# Nanobody mutations against a *Thiomicrospira* periplasmic heavy metal sensor

Target sequence: MMTWQQIKAIPVVTALSLGLAATSVSTQVLAERNFVLATPVVVLMPHVMPNADLLELTPEQRQEARLIANQMNHEREDNEILTRSLRREMWELLSSSQAPDPDELQKLVKLISETEQARVAMSVECATRLRAVLNADQWDLLVELASDLQ

Starting nanobody, numbered sequentially along the chain: QVQLVESGGGPVEAGGSLRLSCAASGRTFRAVQQAWFRQAPGKEREFLSVLNWIPGTTSIADSVKGRFTMSRDPAKITVYLQMNGLKPEDTAVYYCAATGRSDSELAYDEDEYDDWGQGTQVTVSS

Predicted structure:
Amino acid sequence: MMTWQQIKAIPVVTALSLGLAATSVSTQVLAERNFVLATPVVVLMPHVMPNADLLELTPEQRQEARLIANQMNHEREDNEILTRSLRREMWELLSSSQAPDPDELQKLVKLISETEQARVAMSVECATRLRAVLNADQWDLLVELASDLQ
Amino acid sequence: QVQLVESGGGPVEAGGSLRLSCAASGRTFRAVQQAWFRQAPGKEREFLSVLNWIPGTTSIADSVKGRFTMSRDPAKITVYLQMNGLKPEDTAVYYCAATGRSDSELAYDEDEYDDWGQGTQVTVSS
């Protein structure tokens, strides 16, 4: 009957259930998409609006941050669609019963690499534009908030 | 071996607007850059605009800058030409073209384009 003493550790199981629920909630809190976006190189923007009061953002700063986020989200979504399309074309070339043309393979390799470069560049652009909107104290606090929560 | 289908042309009154569409299908890695050209009767083909899909860079000819804009829809592999403030001198057949050129340099010359649509007529009346 040692199993009943393991059952009395239910508070630990409850903590594990909260951990699993937190994992599920974290996934479900993310905006739904037709596809999963690649993770940005720098993750600062998601911490702006939830902390707008703590950061003491002006109404103008809030509006600019929302405009930046909306545009960068659209650009990331567009790049992800292109990336997936190019990867499907690579699959079609490589899985064909005919040996693929080496020049077409090289073109696809280059294009897929360019979409990865664009993805990184979008993260840099987002951070750069956000830095231009915030003052130095707001920026430093944002970075601290993002570092604690990453 | 990319196929390009233009649509959205037709008659319009001077000062009006049209949006042209060009959908790409087939081996779409050959349509890395897509462009709009036009040819008025008795004239040479004229460059209007180009879009590089990666990273989404566009360029518009000076003659139509401020009136024409280019946009895209990656899900449909489609580029658009929004034409505002149309004038009778904009009357032409509008062509979509594509090239697989993958460098960062935009392709402005028609001889750089390997694939062409059949064109769509735009007619601007006074």

All structures and outcomes here are computed predictions, and none has been measured in the lab.

## Trial 1

The nanobody receives p.Phe29Met and p.Ser104Phe. In CDR1, Phe29 rests against target Glu104 and Leu108 and hydrogen-bonds through its backbone to Glu89; Ser104 in CDR3 has no stable contact. The pair is predicted to strengthen binding and becomes the incumbent.

Met29 keeps those contacts and also lies against target Glu89 and Lys107, while Phe104 covers Glu114 and Gln117. Both hydrophobic side chains plausibly bury the carbon stretches of long polar residues.

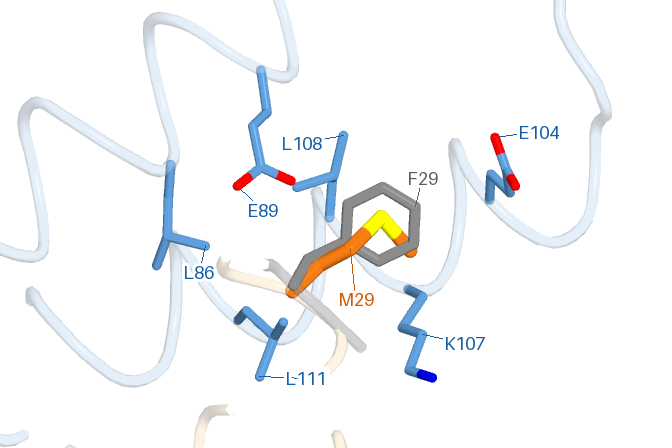
p.Phe29Met near target Glu89, Glu104, Lys107 and Leu108, with the old side chain gray, the new orange and the target blue. Only one of the repeated predictions is pictured each time, with dashes for its possible hydrogen bonds; the text goes by what most predictions agree on, which may be fewer bonds.

## Trial 2

The mutations p.Arg27Tyr, p.Val32Pro and p.Phe104Thr replace a salt bridge to target Glu104, a contact with Leu111 and the ring over Glu114 and Gln117, respectively. Computed binding goes down.

The variant cannot be placed reliably. Proline may distort CDR1, and threonine offers less surface than phenylalanine.

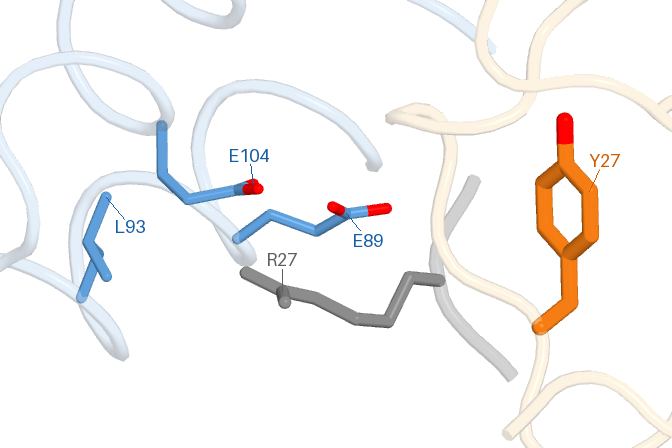
p.Arg27Tyr near target Glu89, Leu93 and Glu104.

## Trial 3

Here p.Ala31Gln, p.Gly56Ser and p.Asp103Gly are combined. Ala31 and Gly56 have no lasting contacts, and Asp103 grazes target Lys110 and Glu114. The calculation strongly disfavors the set.

No dependable pose emerges, and the old contacts do not explain the loss.

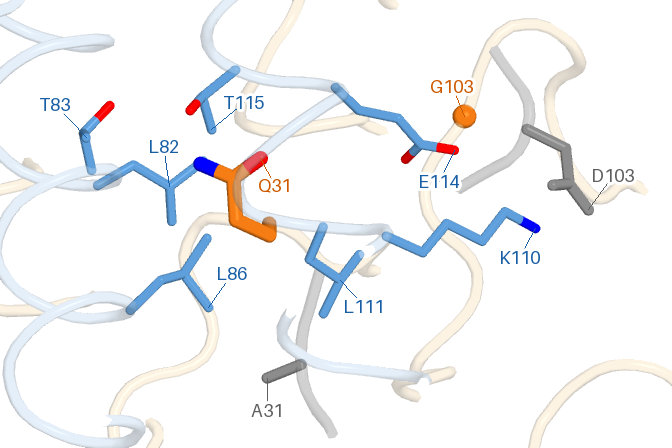
p.Asp103Gly and p.Ala31Gln, overlaid on the earlier pose, near target Leu82, Leu86, Lys110 and Glu114.

## Trial 4

This trial makes p.Trp53Tyr, p.Gly100Val and p.Phe104Asn. Trp53 in CDR2 leans on target Leu82, Gly100 skims Lys107 and Leu111, and Phe104 covers Glu114 and Gln117. The variant is predicted to bind far more weakly.

Its position is uncertain. Shrinking both aromatics may sacrifice buried surface, while valine may crowd a spot suited to glycine.

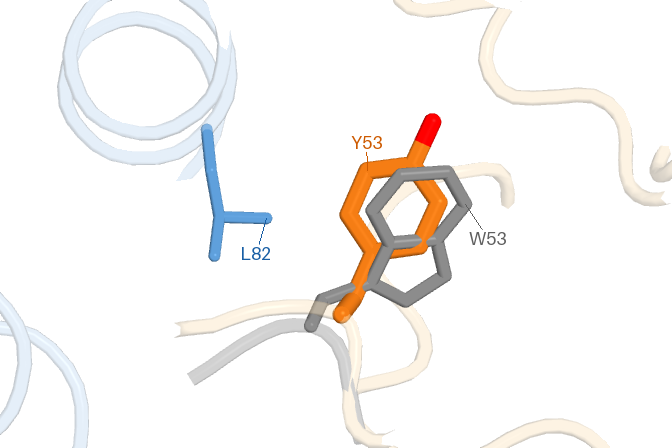
p.Trp53Tyr, overlaid on the earlier pose, beside target Leu82.

## Trial 5

CDR2 takes p.Ile54Leu and p.Pro55Thr. Ile54 nestles against target Leu82, Glu114 and Thr115, and Pro55 brushes Ala118 and Met122. The pair is expected to hurt.

Leu54 trades target Thr115 for Ala118 and gains a backbone hydrogen bond to Asn79; Thr55 only grazes Glu75 and Met122. Elsewhere, the nanobody's Ser102 bonds to target Lys110 and its Phe104 reaches Ala118, but framework Pro74 leaves target Asp78. This mixed exchange does not clearly explain the decline.

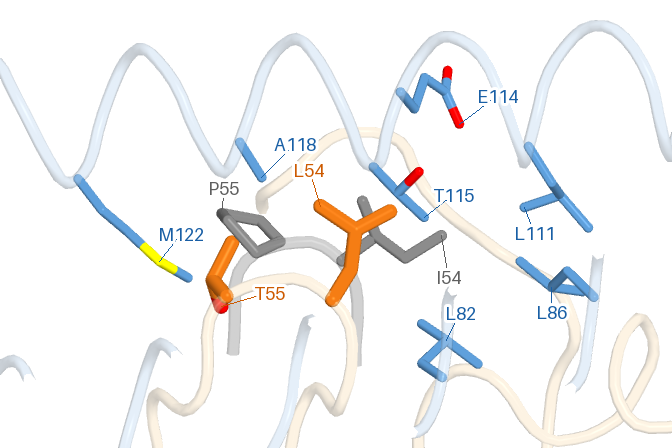
p.Ile54Leu and p.Pro55Thr near target Leu82, Glu114, Thr115, Ala118 and Met122.

## Trial 6

Next come p.Thr28His, p.Val32Leu and p.Pro55Asp. Thr28 hydrogen-bonds to target Ser85 and Glu89 and touches Leu86, Val32 meets Leu111, and Pro55 brushes Ala118 and Met122. Computed binding falls sharply.

No trustworthy arrangement is found. Histidine may not reproduce threonine's compact hydrogen bonding, and aspartate brings negative charge toward an acidic surface.

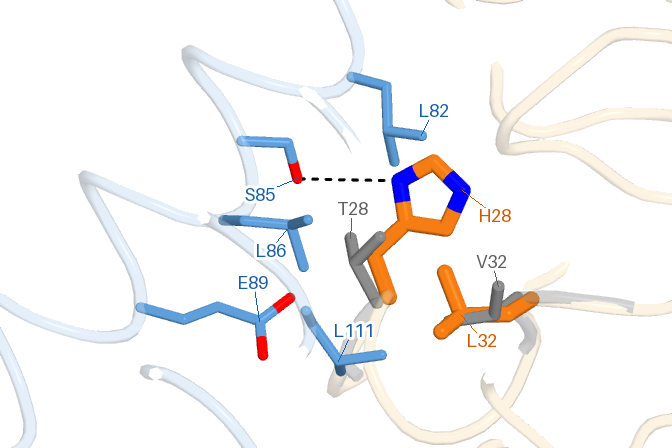
p.Thr28His and p.Val32Leu near target Ser85, Leu86, Glu89 and Leu111.

## Trial 7

With p.Thr28Val, p.Val32Leu and p.Gly100Tyr, the affected contacts are Thr28's bonds to target Ser85 and Glu89, Val32's with Leu111, and Gly100's light touch on Lys107 and Leu111. Binding is predicted to weaken greatly.

The pose is unresolved. Valine matches threonine's shape but lacks its hydroxyl, and the other mutations may overfill the space around target Leu111.

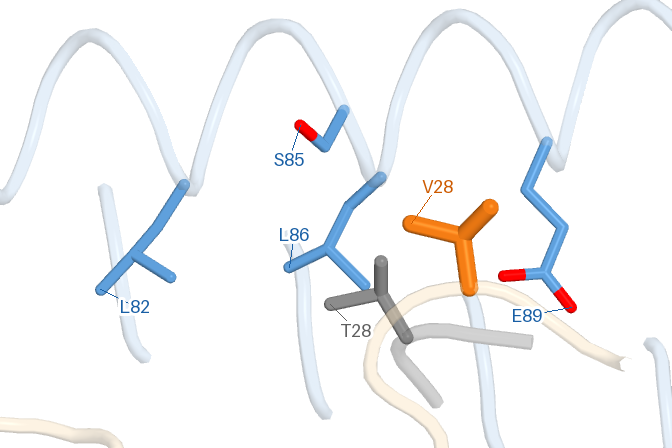
p.Thr28Val near target Leu82, Ser85, Leu86 and Glu89.

## Trial 8

The set is p.Met29Lys, p.Gly100Ile and p.Asp103Tyr. Met29 lies among target Glu89, Glu104, Lys107 and Leu108, while Gly100 and Asp103 skim the helix from Lys107 to Glu114. It is expected to hurt badly.

The model offers no firm placement. Lysine may put a charge against target Leu108, and CDR3 may lack room for the added bulk.

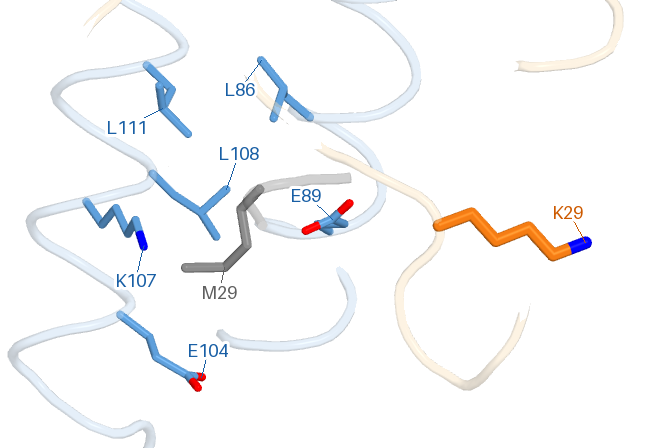
p.Met29Lys, overlaid on the earlier pose, near target Glu89, Glu104, Lys107 and Leu108.

## Trial 9

This variant carries p.Ile54Leu, p.Ser102Phe and p.Asp103Thr. Ile54 contacts target Leu82, Glu114 and Thr115, Ser102 hydrogen-bonds to Glu114, and Asp103 grazes Lys110 and Glu114. Much weaker binding is predicted.

There is no reliable pose. Leu54 still allowed one in trial 5, which casts suspicion on CDR3, where phenylalanine removes a hydrogen-bonding hydroxyl.

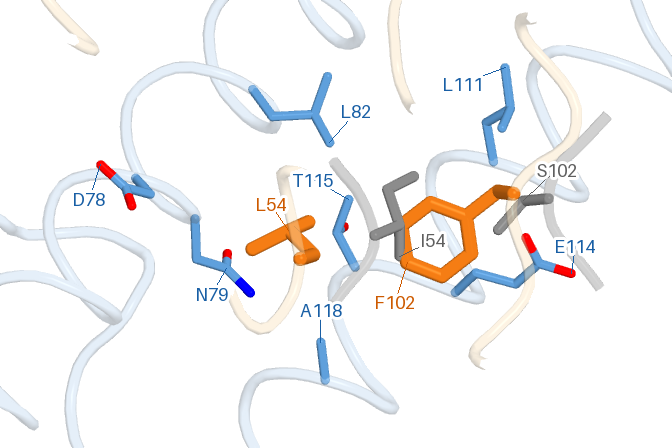
p.Ile54Leu and p.Ser102Phe near target Leu82, Leu111, Glu114 and Thr115.

## Trial 10

The mutations p.Arg27Glu and p.Phe104Tyr alter the salt bridge to target Glu104 and the ring over Glu114 and Gln117. Computed binding drops steeply.

The docking is uncertain. Glu27 could be repelled by target Glu104, though a cost from tyrosine's hydroxyl cannot be excluded.

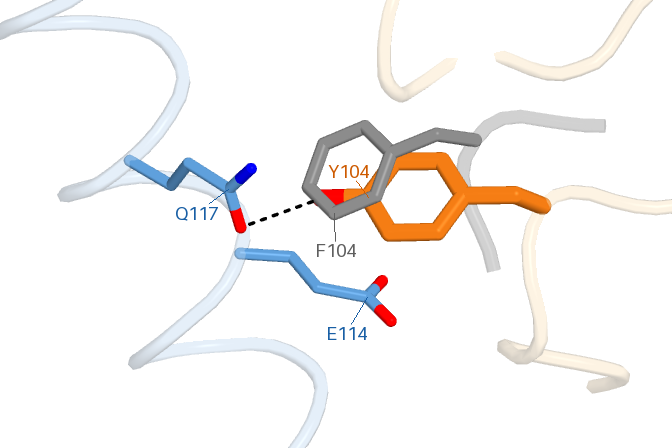
p.Phe104Tyr beside target Glu114 and Gln117.

## Trial 11

Here p.Val32Leu, p.Asp103Leu and p.Phe104Trp change residues that respectively meet target Leu111, brush Lys110 and Glu114, and cover Glu114 and Gln117. The combination is heavily disfavored by the calculation.

No convincing complex results. These larger or greasier side chains may simply not fit against the helix.

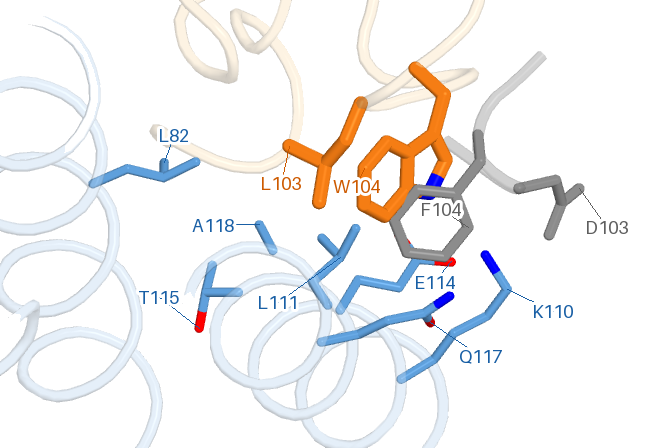
p.Phe104Trp and p.Asp103Leu near target Lys110, Glu114 and Gln117.

## Trial 12

Both p.Thr28Tyr and p.Ser102His replace small hydroxyl residues: Thr28 bonds to target Ser85 and Glu89, and Ser102 to Glu114. The variant is predicted to bind much more weakly.

It has no well-defined pose. Rings probably cannot place their polar atoms where the short side chains do.

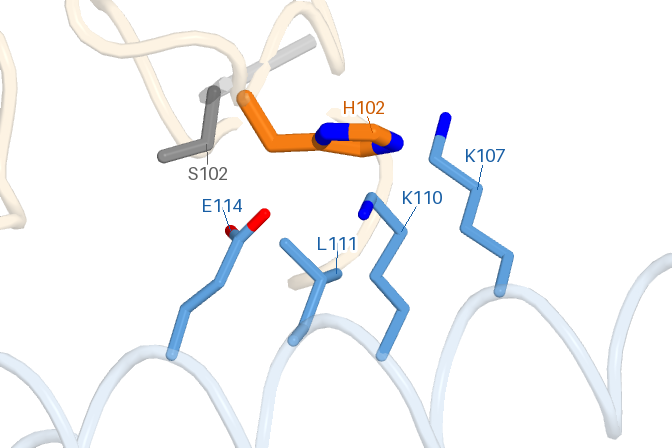
p.Ser102His near target Lys107, Lys110, Leu111 and Glu114.

## Trial 13

This trial joins p.Gln34Met, p.Pro55Asn and p.Gly56Ser. Gln34 and Gly56 have no consistent contact, and Pro55 brushes target Ala118 and Met122. Computed binding goes up, and all three mutations enter the incumbent.

Ser56 rests against target Glu75 and hydrogen-bonds to Asp78, while the Ile54 backbone gains a bond to target Asn79. Asn55 remains peripheral and Met34 makes no steady contact. Better anchoring of CDR2 is a likely reason, although Ser56 also appeared in disfavored trial 3, so its partners matter.

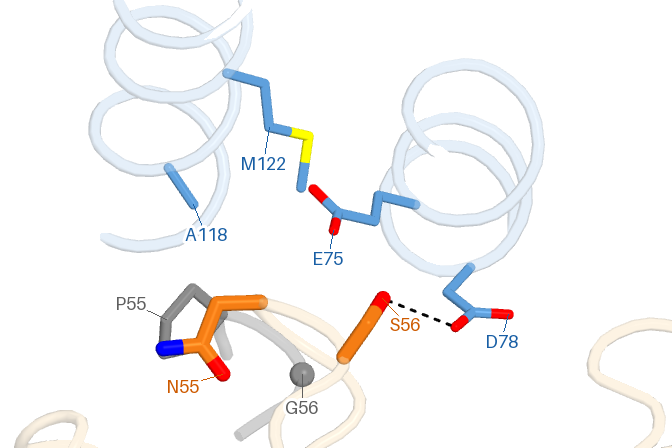
p.Gly56Ser and p.Pro55Asn near target Glu75, Asp78, Ala118 and Met122.

## Trial 14

The incumbent receives p.Arg27Asn, p.Arg30Met and p.Asp103Gly. Arg27 forms a salt bridge with target Glu104, Arg30 has no stable partner at this stage, and Asp103 grazes Glu114. The set is expected to help and is carried forward.

Asn27 and Met30 only skim target Glu89 and Lys107, respectively. The salt bridge goes, as do Thr28's hydrogen bond to target Ser85 and Met29's packing against Glu89. In exchange, the Gly103 and Gly100 backbones bond to target Glu114 and Lys107. Removing aspartate may ease repulsion and let CDR3 settle closer, but trial 3 shows that Gly103 does not guarantee a gain.

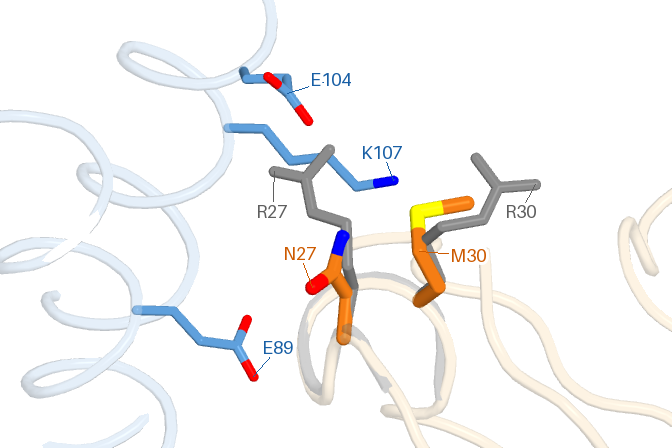
p.Arg27Asn and p.Arg30Met near target Glu89, Glu104 and Lys107.

## Trial 15

The mutations are p.Asn55Met, p.Ser56Val and p.Ser102Lys. Asn55 brushes target Ala118 and Met122, Ser56 touches Glu75 and bonds to Asp78, and Ser102 now lies against Lys110. They are predicted to weaken binding severely.

Placement becomes unreliable. Valine lacks the hydroxyl to engage target Asp78, and Lys102 may be repelled by target Lys110.

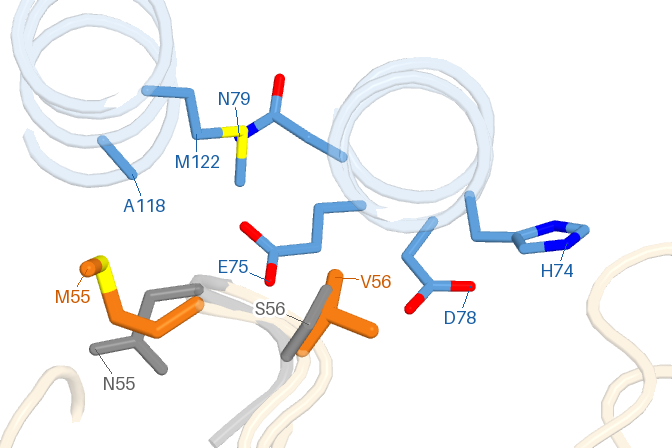
p.Ser56Val and p.Asn55Met, overlaid on the earlier pose, near target Glu75, Asp78, Ala118 and Met122.

## Trial 16

This trial pairs p.Val32Leu with p.Asn55Val. Val32 contacts target Leu111, and Asn55 lightly touches Ala118 and Met122. Computed binding goes down markedly.

No credible pose remains. Every variant carrying Leu32 fares much worse in the calculation, suggesting tight space there, though the mutation is never tested alone.

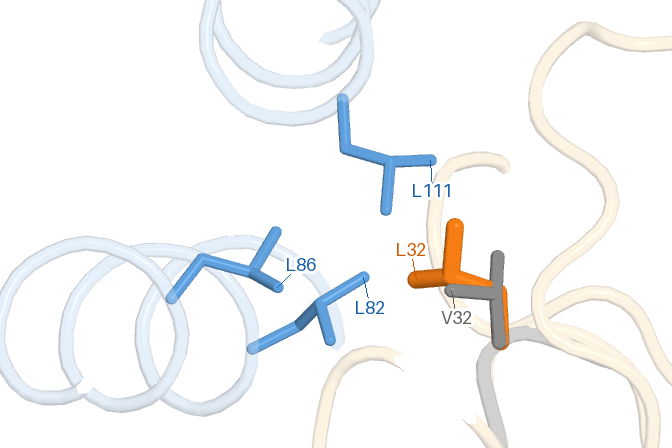
p.Val32Leu, overlaid on the earlier pose, near target Leu82, Leu86 and Leu111.

## What the predictions favor

The best design comes from trial 14 and includes the mutations of trials 1 and 13. It is predicted to bind far more tightly than the start, with a moderately confident interface.

Final sequence: QVQLVESGGGPVEAGGSLRLSCAASGNTMMAVQMAWFRQAPGKEREFLSVLNWINSTTSIADSVKGRFTMSRDPAKITVYLQMNGLKPEDTAVYYCAATGRSGFELAYDEDEYDDWGQGTQVTVSS

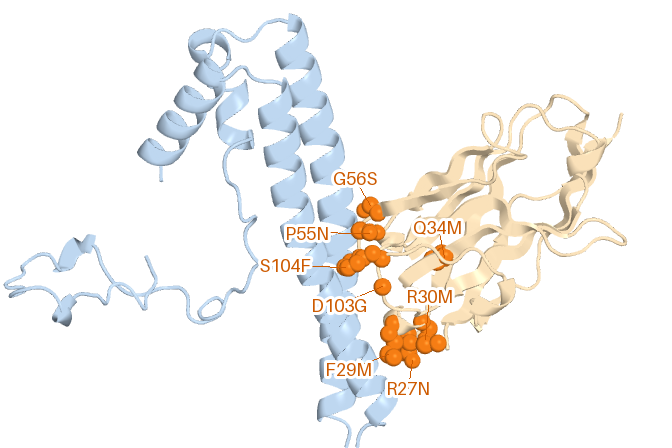
The final complex, with the target pale blue, the nanobody pale orange and side chains that differ from the start as orange spheres.

On this helical surface, the predictions favor closely fitted hydrophobic side chains: Met29 against target Glu104 and Leu108, Val32 against Leu111, Ile54 against Leu82, Glu114 and Thr115, and Phe104 over Glu114 and Gln117. Around target Asp78, the nanobody's Trp53 and framework Pro74 provide packing, and its Arg72 a salt bridge.

Small residues supply much of the hydrogen bonding: Thr28 to target Glu89, Ser56 to Asp78, and the Gly100 and Gly103 backbones to Lys107 and Glu114. The nanobody's Ser102 fits against target Lys110, while its original arginines at 27 and 30 appear dispensable.

The calculations argue against bulk at nanobody positions 28, 32, 100 and 102, replacing Phe104, losing the hydroxyl at 28 or 56, and placing like charges together. Because mutations always come in groups, each preference remains an inference.